Scientist: The target is the chloroplastic riboflavin biosynthesis protein PYRD from Zea mays: PRLAAGALSGRCQAQAAGDLDDAHYMRRCVELARKAAGHTSPNPMVGCVIVRDGRVVGEGFHPKAGQPHAEVFALRDAGNLAENATAYVSLEPCNHYGRTPPCTEALINAKVKEVVVGMTDPNPIVASKGIEKLQGAGISVRVGVEEALCRKLNEAYIHRMLTGKAFATLRATLSMNGIITNQIGKGADQSGGYYSQLMKEYDGVIISSDLAKMSALPLSREAGTNQPLCIIIAQGESSRLHIPSLSQEHASRAIVLADSPVTVEPAGVEVAVFRQIDLESILQLLAQRGLCSVLVDFREAGESFASLLNDFQEDKLVQKVVVEVLPFWLASDGLSNLAFGGSQSFPLKNLELRDVNGSVLLEGYV

The starting nanobody, numbered sequentially along its chain, is: EVQLVESGGGLVQPGRSLTLSCAASGFTFSEYSMNWYRQAPGKQRELVAAINKGSTLYADSVKGRFTISRDNAKNSIYLQMNSLRPEDTALYYCAFKGYEVDSTEKMKWLDYWGQGTQVTVSS

Predicted structure:
């Protein structure tokens, strides 16, 4: 959401270009990092760009957990051209051994003159230690270039590091006259559509049992995607639940959370039974299973599923809301009254909108 | 197994040209920055030229006379040496920094060198 950058490039060519060079390279880091969307969890997405004499001489991103970090790939690409160069990185370089050597050591050994960091590491145990290590080796460090964009890139990771809980997004669809609908926009679930991209970006998706019985389970149609775990909420369900779109060989793609014993077809689908299902308990279970991000897909929702959302703002259970407004007017006999829950009004923060194939997609933060 | 094999060296008169080649194997060539180094008698090895995907770097002593290039389809780099001088006499090496992941999954950087090809410039 950087409208100012476009305006600056059009108004004052020489001065605006000089003031925007850092921002340009950091935005490229974010673009590179996004190539790994859906593949790095629980690790953050990171990109790195190395610039010498006004030219990009190396680029890299972190492709998935267990692989080298972005800085290593960028330095491999740049080789000797990294000496006396500026390295742009979207997240503070790590200074701890894990499966790979620290990125701070790689940058120091390459003799970069300067490192520009989008954001510091949100993990309080390691925050600023990478920056301090670089500075101690005589490398100039600047922090905070395009910080908002870098934070948005890894909002789920940041939430997990600060709270220990999964980042949760509520998704819903409205008609133009404000009626909650079960449809998604034309093309949204196809490759390149927003819904398909959401399924790529989230570790899990929570759906009603009614949706599971009536439709194909949510999935991403993006190439090479890890599919989200489908979490099916079965409240007040009879003793049987049939999921027609799920084959037995793919039973591990779903888990059923039920308030009473239920037999699920196909066999092999995990079932967890709770005395009472609420959103906090669901999110707690999912965090224990290692999920960093979860999408609540509000479709085919009956009263029981809707009740999960009654207090989502009060307990900070949901961080983000995504609403698609469809370009049609639904017939009704009066006011539609399906509420998402909660007894209090509150504003959403940082509202953004975009056109998605004739619909409007709105997003904001709780 | 990484291999770097240089060729194209020889004896030439001052002012003439040579092209050196380096054939690489055993790694994903297109992912790495590649280099030419040289070592003159009695001197330390020095960087002559480097090339990555879109940029080159030259030692001051060879700027304007030498050109490095690469052909990723042939896994090769080249050094076109024009206007050769007696001080260009050296053993020329192809090299790069690679990395390995050991059995404990730690990554480390390693320097890989060819055997070298001799260039002698004399009248």

Every structure and binding effect we discuss is computed, not measured.

Does T56L weaken the interaction between the binder and the target?

Colleague: Yes, it is predicted to. Leucine replaces a small polar side chain in CDR2, but neither the start nor this mutant has a reliable placement on the target, so contacts cannot explain the loss. The start remains the running best.

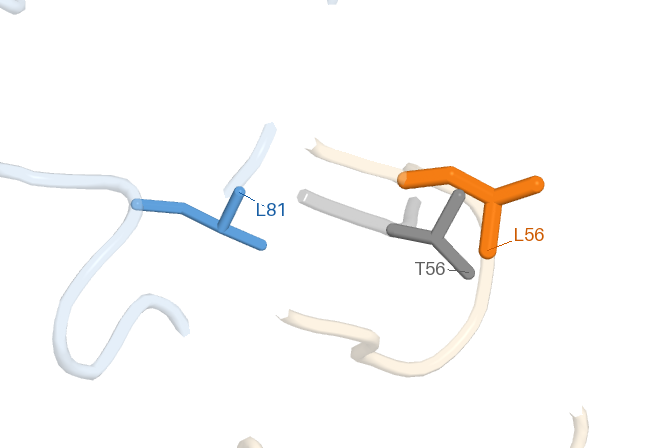
T56L is shown near target Leu81, with the old side chain gray, the new one orange and target residues blue. Each close-up shows one of several predicted models, with close polar atoms joined by dashes; the text follows the consensus of the predictions, so the two can differ.

Scientist: Give me a call on N52Y: keep, cut, or indifferent?

Colleague: Cut; predicted binding worsens. A compact amide in CDR2 becomes a large aromatic ring. The binding geometry is uncertain before and after, so I cannot point to a lost contact.

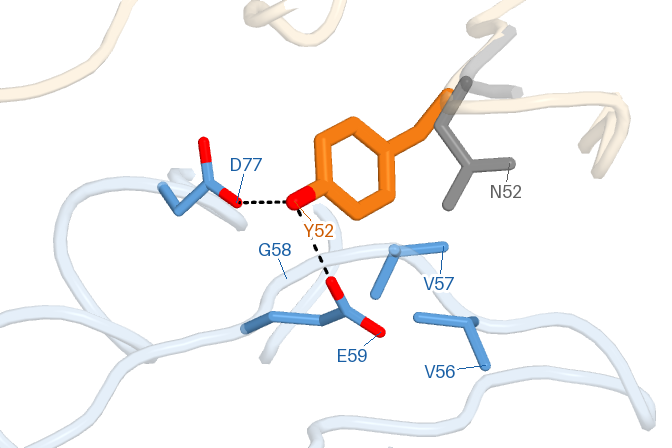
N52Y is shown with target Val56, Val57, Gly58, Glu59 and Asp77, with the old binder overlaid on the new pose.

Scientist: Is N35S likely to strengthen binding?

Colleague: No, the prediction is weaker binding. Serine shortens this CDR1 side chain while keeping it polar, and the binder still finds no convincing position.

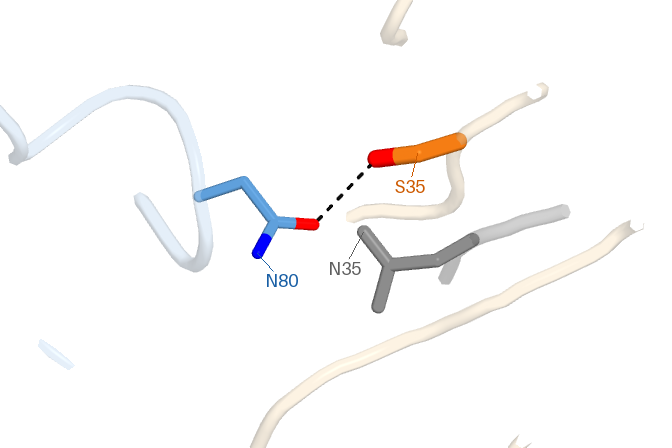
N35S is shown beside target Asn80.

Scientist: Does N35G weaken the interaction?

Colleague: No, the modelled interaction tightens, and this becomes the running best. The binder now takes a credible pose, with its Gly35 just grazing target Asn80. Since serine does not help, I infer that this spot needs the room or backbone freedom that comes from having no side chain.

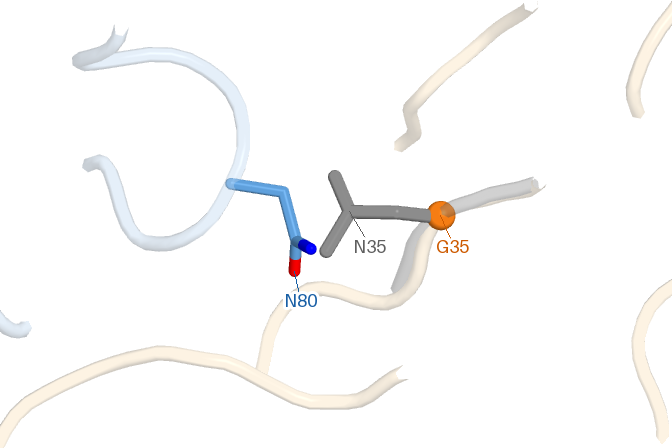
N35G is shown beside target Asn80, with the old binder overlaid on the new pose.

Scientist: With Gly35 in place, what is your call on M107D?

Colleague: Indifferent; predicted binding is flat, so Met107 stays. This CDR3 methionine rests against target Pro68, Val72, Thr100 and Pro101, while aspartate keeps only Thr100. New contacts elsewhere may compensate: binder Val101 meets target Val72, binder Trp109 meets target Gly79, and binder Thr104 hydrogen-bonds to target Arg99.

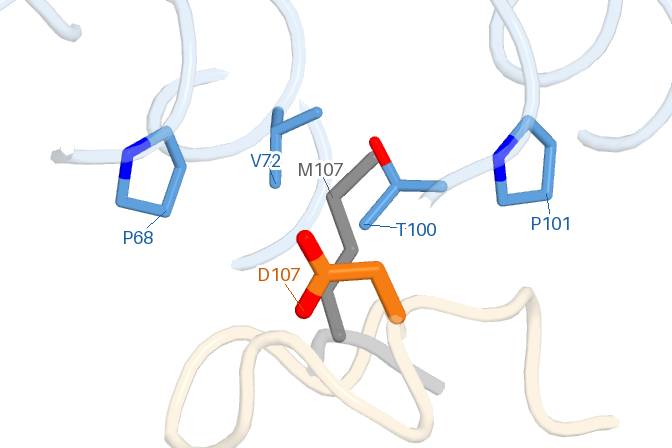
M107D is shown with target Pro68, Val72, Thr100 and Pro101.

Scientist: Is N52L likely to strengthen binding?

Colleague: No, it is expected to weaken it greatly. In the running best, binder Asn52 hydrogen-bonds to the backbone of target Val57 and Asp77 and lies against Leu81. Leucine is similar in size, but its side chain cannot make those bonds, which may be why the pose becomes uncertain.

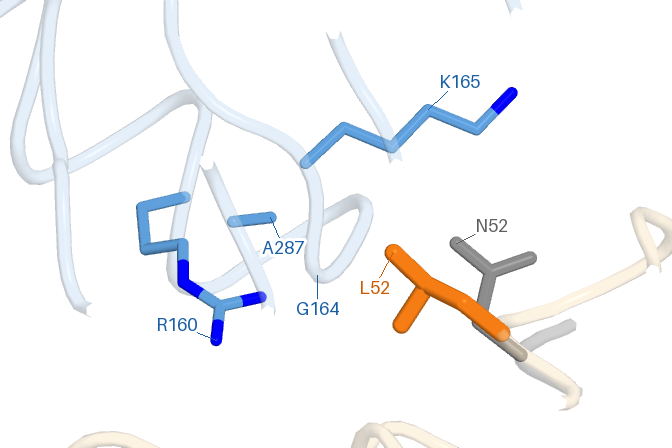
N52L is shown with target Arg160, Gly164, Lys165 and Ala287, with the old binder overlaid on the new pose.

Scientist: Does F96Y weaken the interaction?

Colleague: No, the computed interaction is essentially unaffected, and Phe96 stays. Either ring at this CDR3 position only brushes target Asn80. Binder Lys97 gains a backbone-to-backbone hydrogen bond with that asparagine, while binder Tyr99 trades packing against target Val72 for hydrogen bonds to target Asn109 and the Ala106 backbone. The extra bonds bring no clear benefit.

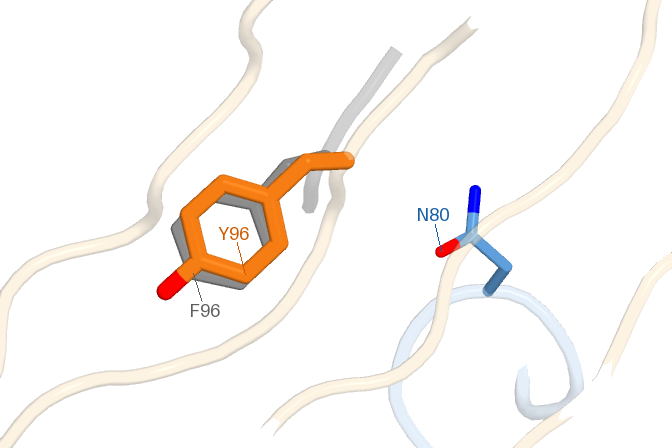
F96Y is shown beside target Asn80.

Scientist: Keep, cut, or indifferent on S55W?

Colleague: Cut; predicted binding worsens sharply. Ser55 in CDR2 lightly contacts target Arg55, Val56, Val57 and Leu81, and with tryptophan the binder has no dependable placement. Light contact need not mean spare room, and the large ring probably does not fit.

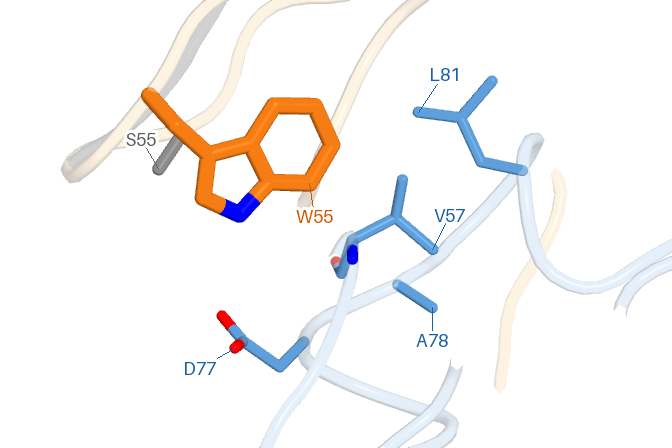
S55W is shown with target Val57, Asp77, Ala78 and Leu81, with the old binder overlaid on the new pose.

Scientist: Is F96I likely to strengthen binding?

Colleague: Yes, that is the prediction, and it joins N35G in the running best. Isoleucine, like phenylalanine, hardly reaches target Asn80, so the effect looks indirect. Binder Asn52 gains a hydrogen bond to the backbone of target Ala78, and binder Lys97 pairs its backbone with that of target Asn80. That second bond also appears with F96Y, so it cannot by itself explain the gain. Perhaps a smaller, branched residue lets the neighbouring loops seat better than either ring does.

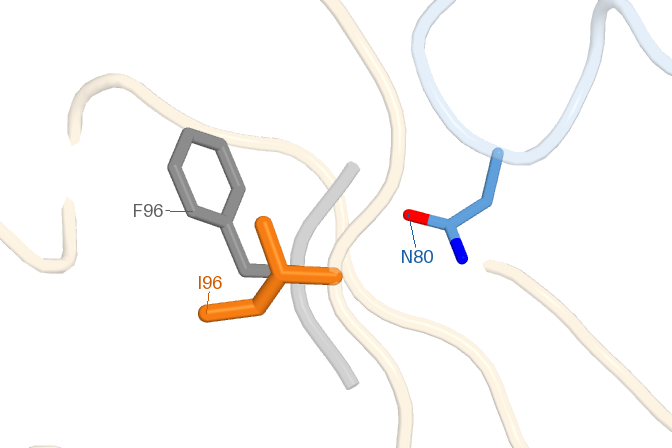
F96I is shown beside target Asn80.

Scientist: Does N52F/S55T weaken the interaction?

Colleague: Yes, the predicted weakening is large, and the pose is no longer reliable. Phenylalanine cannot supply the bonds from binder Asn52 to the backbone of target Val57, Asp77 and Ala78, and threonine adds a methyl group where binder Ser55 skims the target's strand. The tyrosine and leucine mutants make position 52 the likelier cause, but this pair does not separate the two changes.

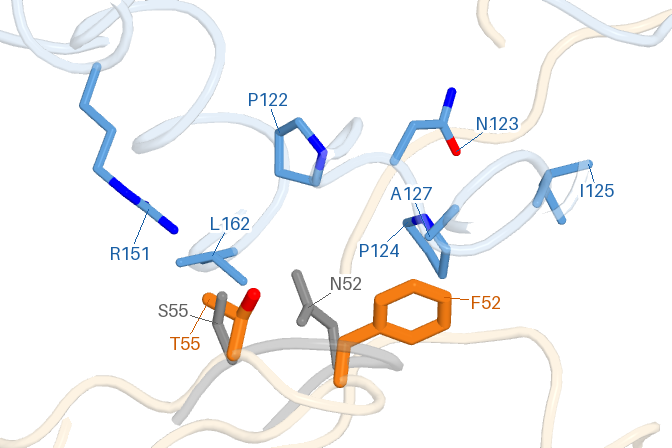
N52F/S55T is shown with target Pro122, Asn123, Pro124, Ile125, Ala127, Arg151 and Leu162, with the old binder overlaid on the new pose.

Scientist: Give me a call on V101I/E105Y.

Colleague: Keep; modelled binding improves, and both CDR3 changes enter the running best. Binder Val101 packs only against target Arg76, whereas isoleucine, one carbon larger, also reaches Pro68, Val72 and Phe73, a nonpolar patch on a helix and nearby loop. Binder Glu105 scarcely meets target Thr100, while tyrosine lies against Gln67 and Pro68. Binder Met107 also picks up contact with target Thr100. Better nonpolar coverage plausibly explains the gain, though neither change can take the credit alone.

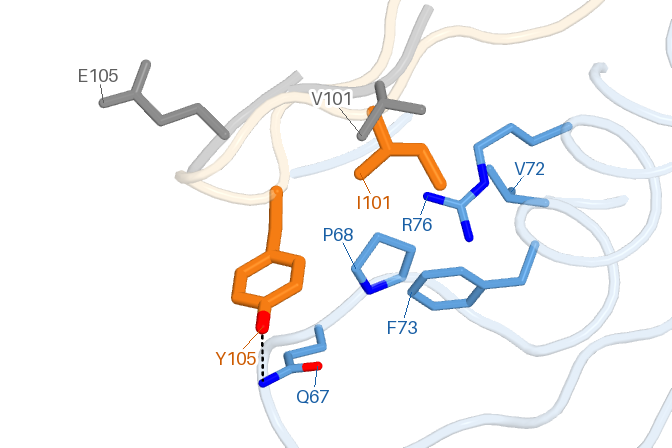
V101I/E105Y is shown with target Gln67, Pro68, Val72, Phe73 and Arg76.

Scientist: Is K97S likely to strengthen binding?

Colleague: No, predicted binding is far weaker. Lys97 in CDR3 forms a salt bridge with target Glu83 and both packs against and hydrogen-bonds to target Asn80. Serine retains only the backbone-to-backbone bond. Binder Ser33 also loses its packing against Asn80, binder Ala95 its bond to that residue, and binder Asn52 its bond to target Ala78. The long, positive side chain seems to support this whole network, despite sitting near the like charge of target Lys111.

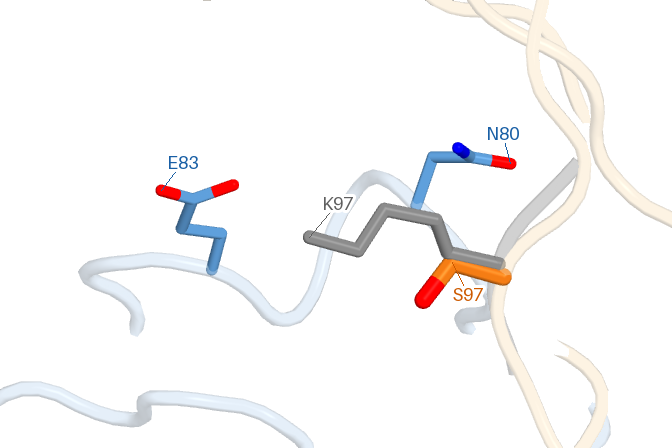
K97S is shown with target Asn80 and Glu83.

Scientist: Does Y105A weaken the interaction?

Colleague: No, it is predicted to be about the same, so Tyr105 stays. Alanine still contacts target Pro68 but gives up Gln67. Among other shifts, binder Glu31 gains a salt bridge with target Arg76, and binder Tyr99 loses its packing against target Val72. The ring looks dispensable, suggesting that the benefit of V101I/E105Y comes from the isoleucine, the removal of the glutamate, or both.

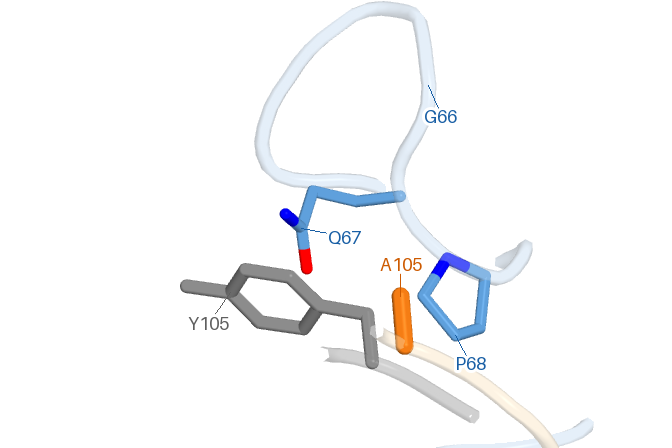
Y105A is shown with target Gly66, Gln67 and Pro68.

Scientist: And S33Q: keep, cut, or indifferent?

Colleague: Cut; computed binding is much worse. Ser33 in CDR1 fits against target Gly79 and Asn80, hydrogen-bonding to both the backbone and side chain of the latter. With glutamine, no trustworthy pose emerges. It is also polar, but probably too long for such a close fit.

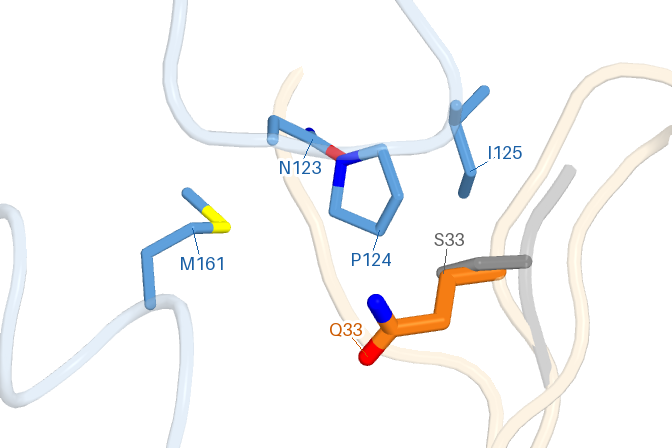
S33Q is shown with target Asn123, Pro124, Ile125 and Met161, with the old binder overlaid on the new pose.

Scientist: Which design ranks best overall?

Colleague: The one carrying N35G/F96I/V101I/E105Y. Its predicted binding is far better than the start's, with moderate confidence in the modelled interface. Its sequence is: EVQLVESGGGLVQPGRSLTLSCAASGFTFSEYSMGWYRQAPGKQRELVAAINKGSTLYADSVKGRFTISRDNAKNSIYLQMNSLRPEDTALYYCAIKGYEIDSTYKMKWLDYWGQGTQVTVSS

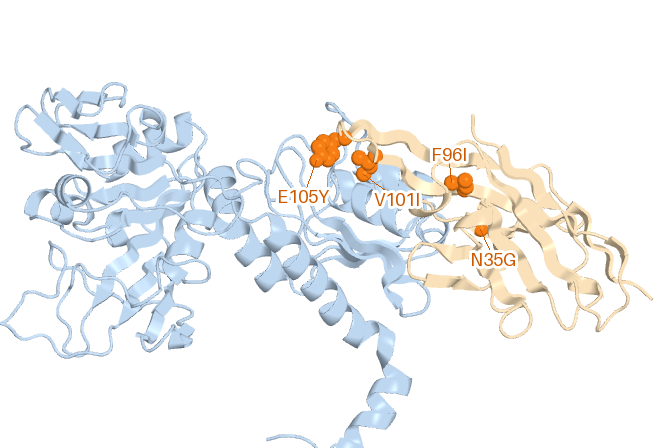
The whole final complex is shown with the target pale blue, the binder pale orange and the side chains that differ from the start as orange spheres.

Scientist: What does this target want from a binder?

Colleague: The predictions favor a close polar fit around target Asn80, a loop residue that hydrogen-bonds with binder Ser33 and Tyr37 and the backbones of Met34, Ala95 and Lys97. Around it, the binder does best with a small serine at 33, glycine at 35, isoleucine at 96 and a lysine at 97 that reaches target Glu83. In CDR2, they favor the Asn52 amide for bonding to the target's backbone, with binder Ala50 and Leu57 covering target Leu81.

They also favor nonpolar packing from CDR3, where Tyr99, Ile101 and Met107 cover the target's surface around Pro68, Val72 and Phe73, and Trp109 rests on target Asn109 and Ala110. This side has some tolerance, accepting alanine at binder position 105 or aspartate at 107. The things to avoid in the binder are extra bulk at 33, 35 or 55, hydrophobic or aromatic replacements for Asn52, and trading Lys97 for a short, uncharged side chain.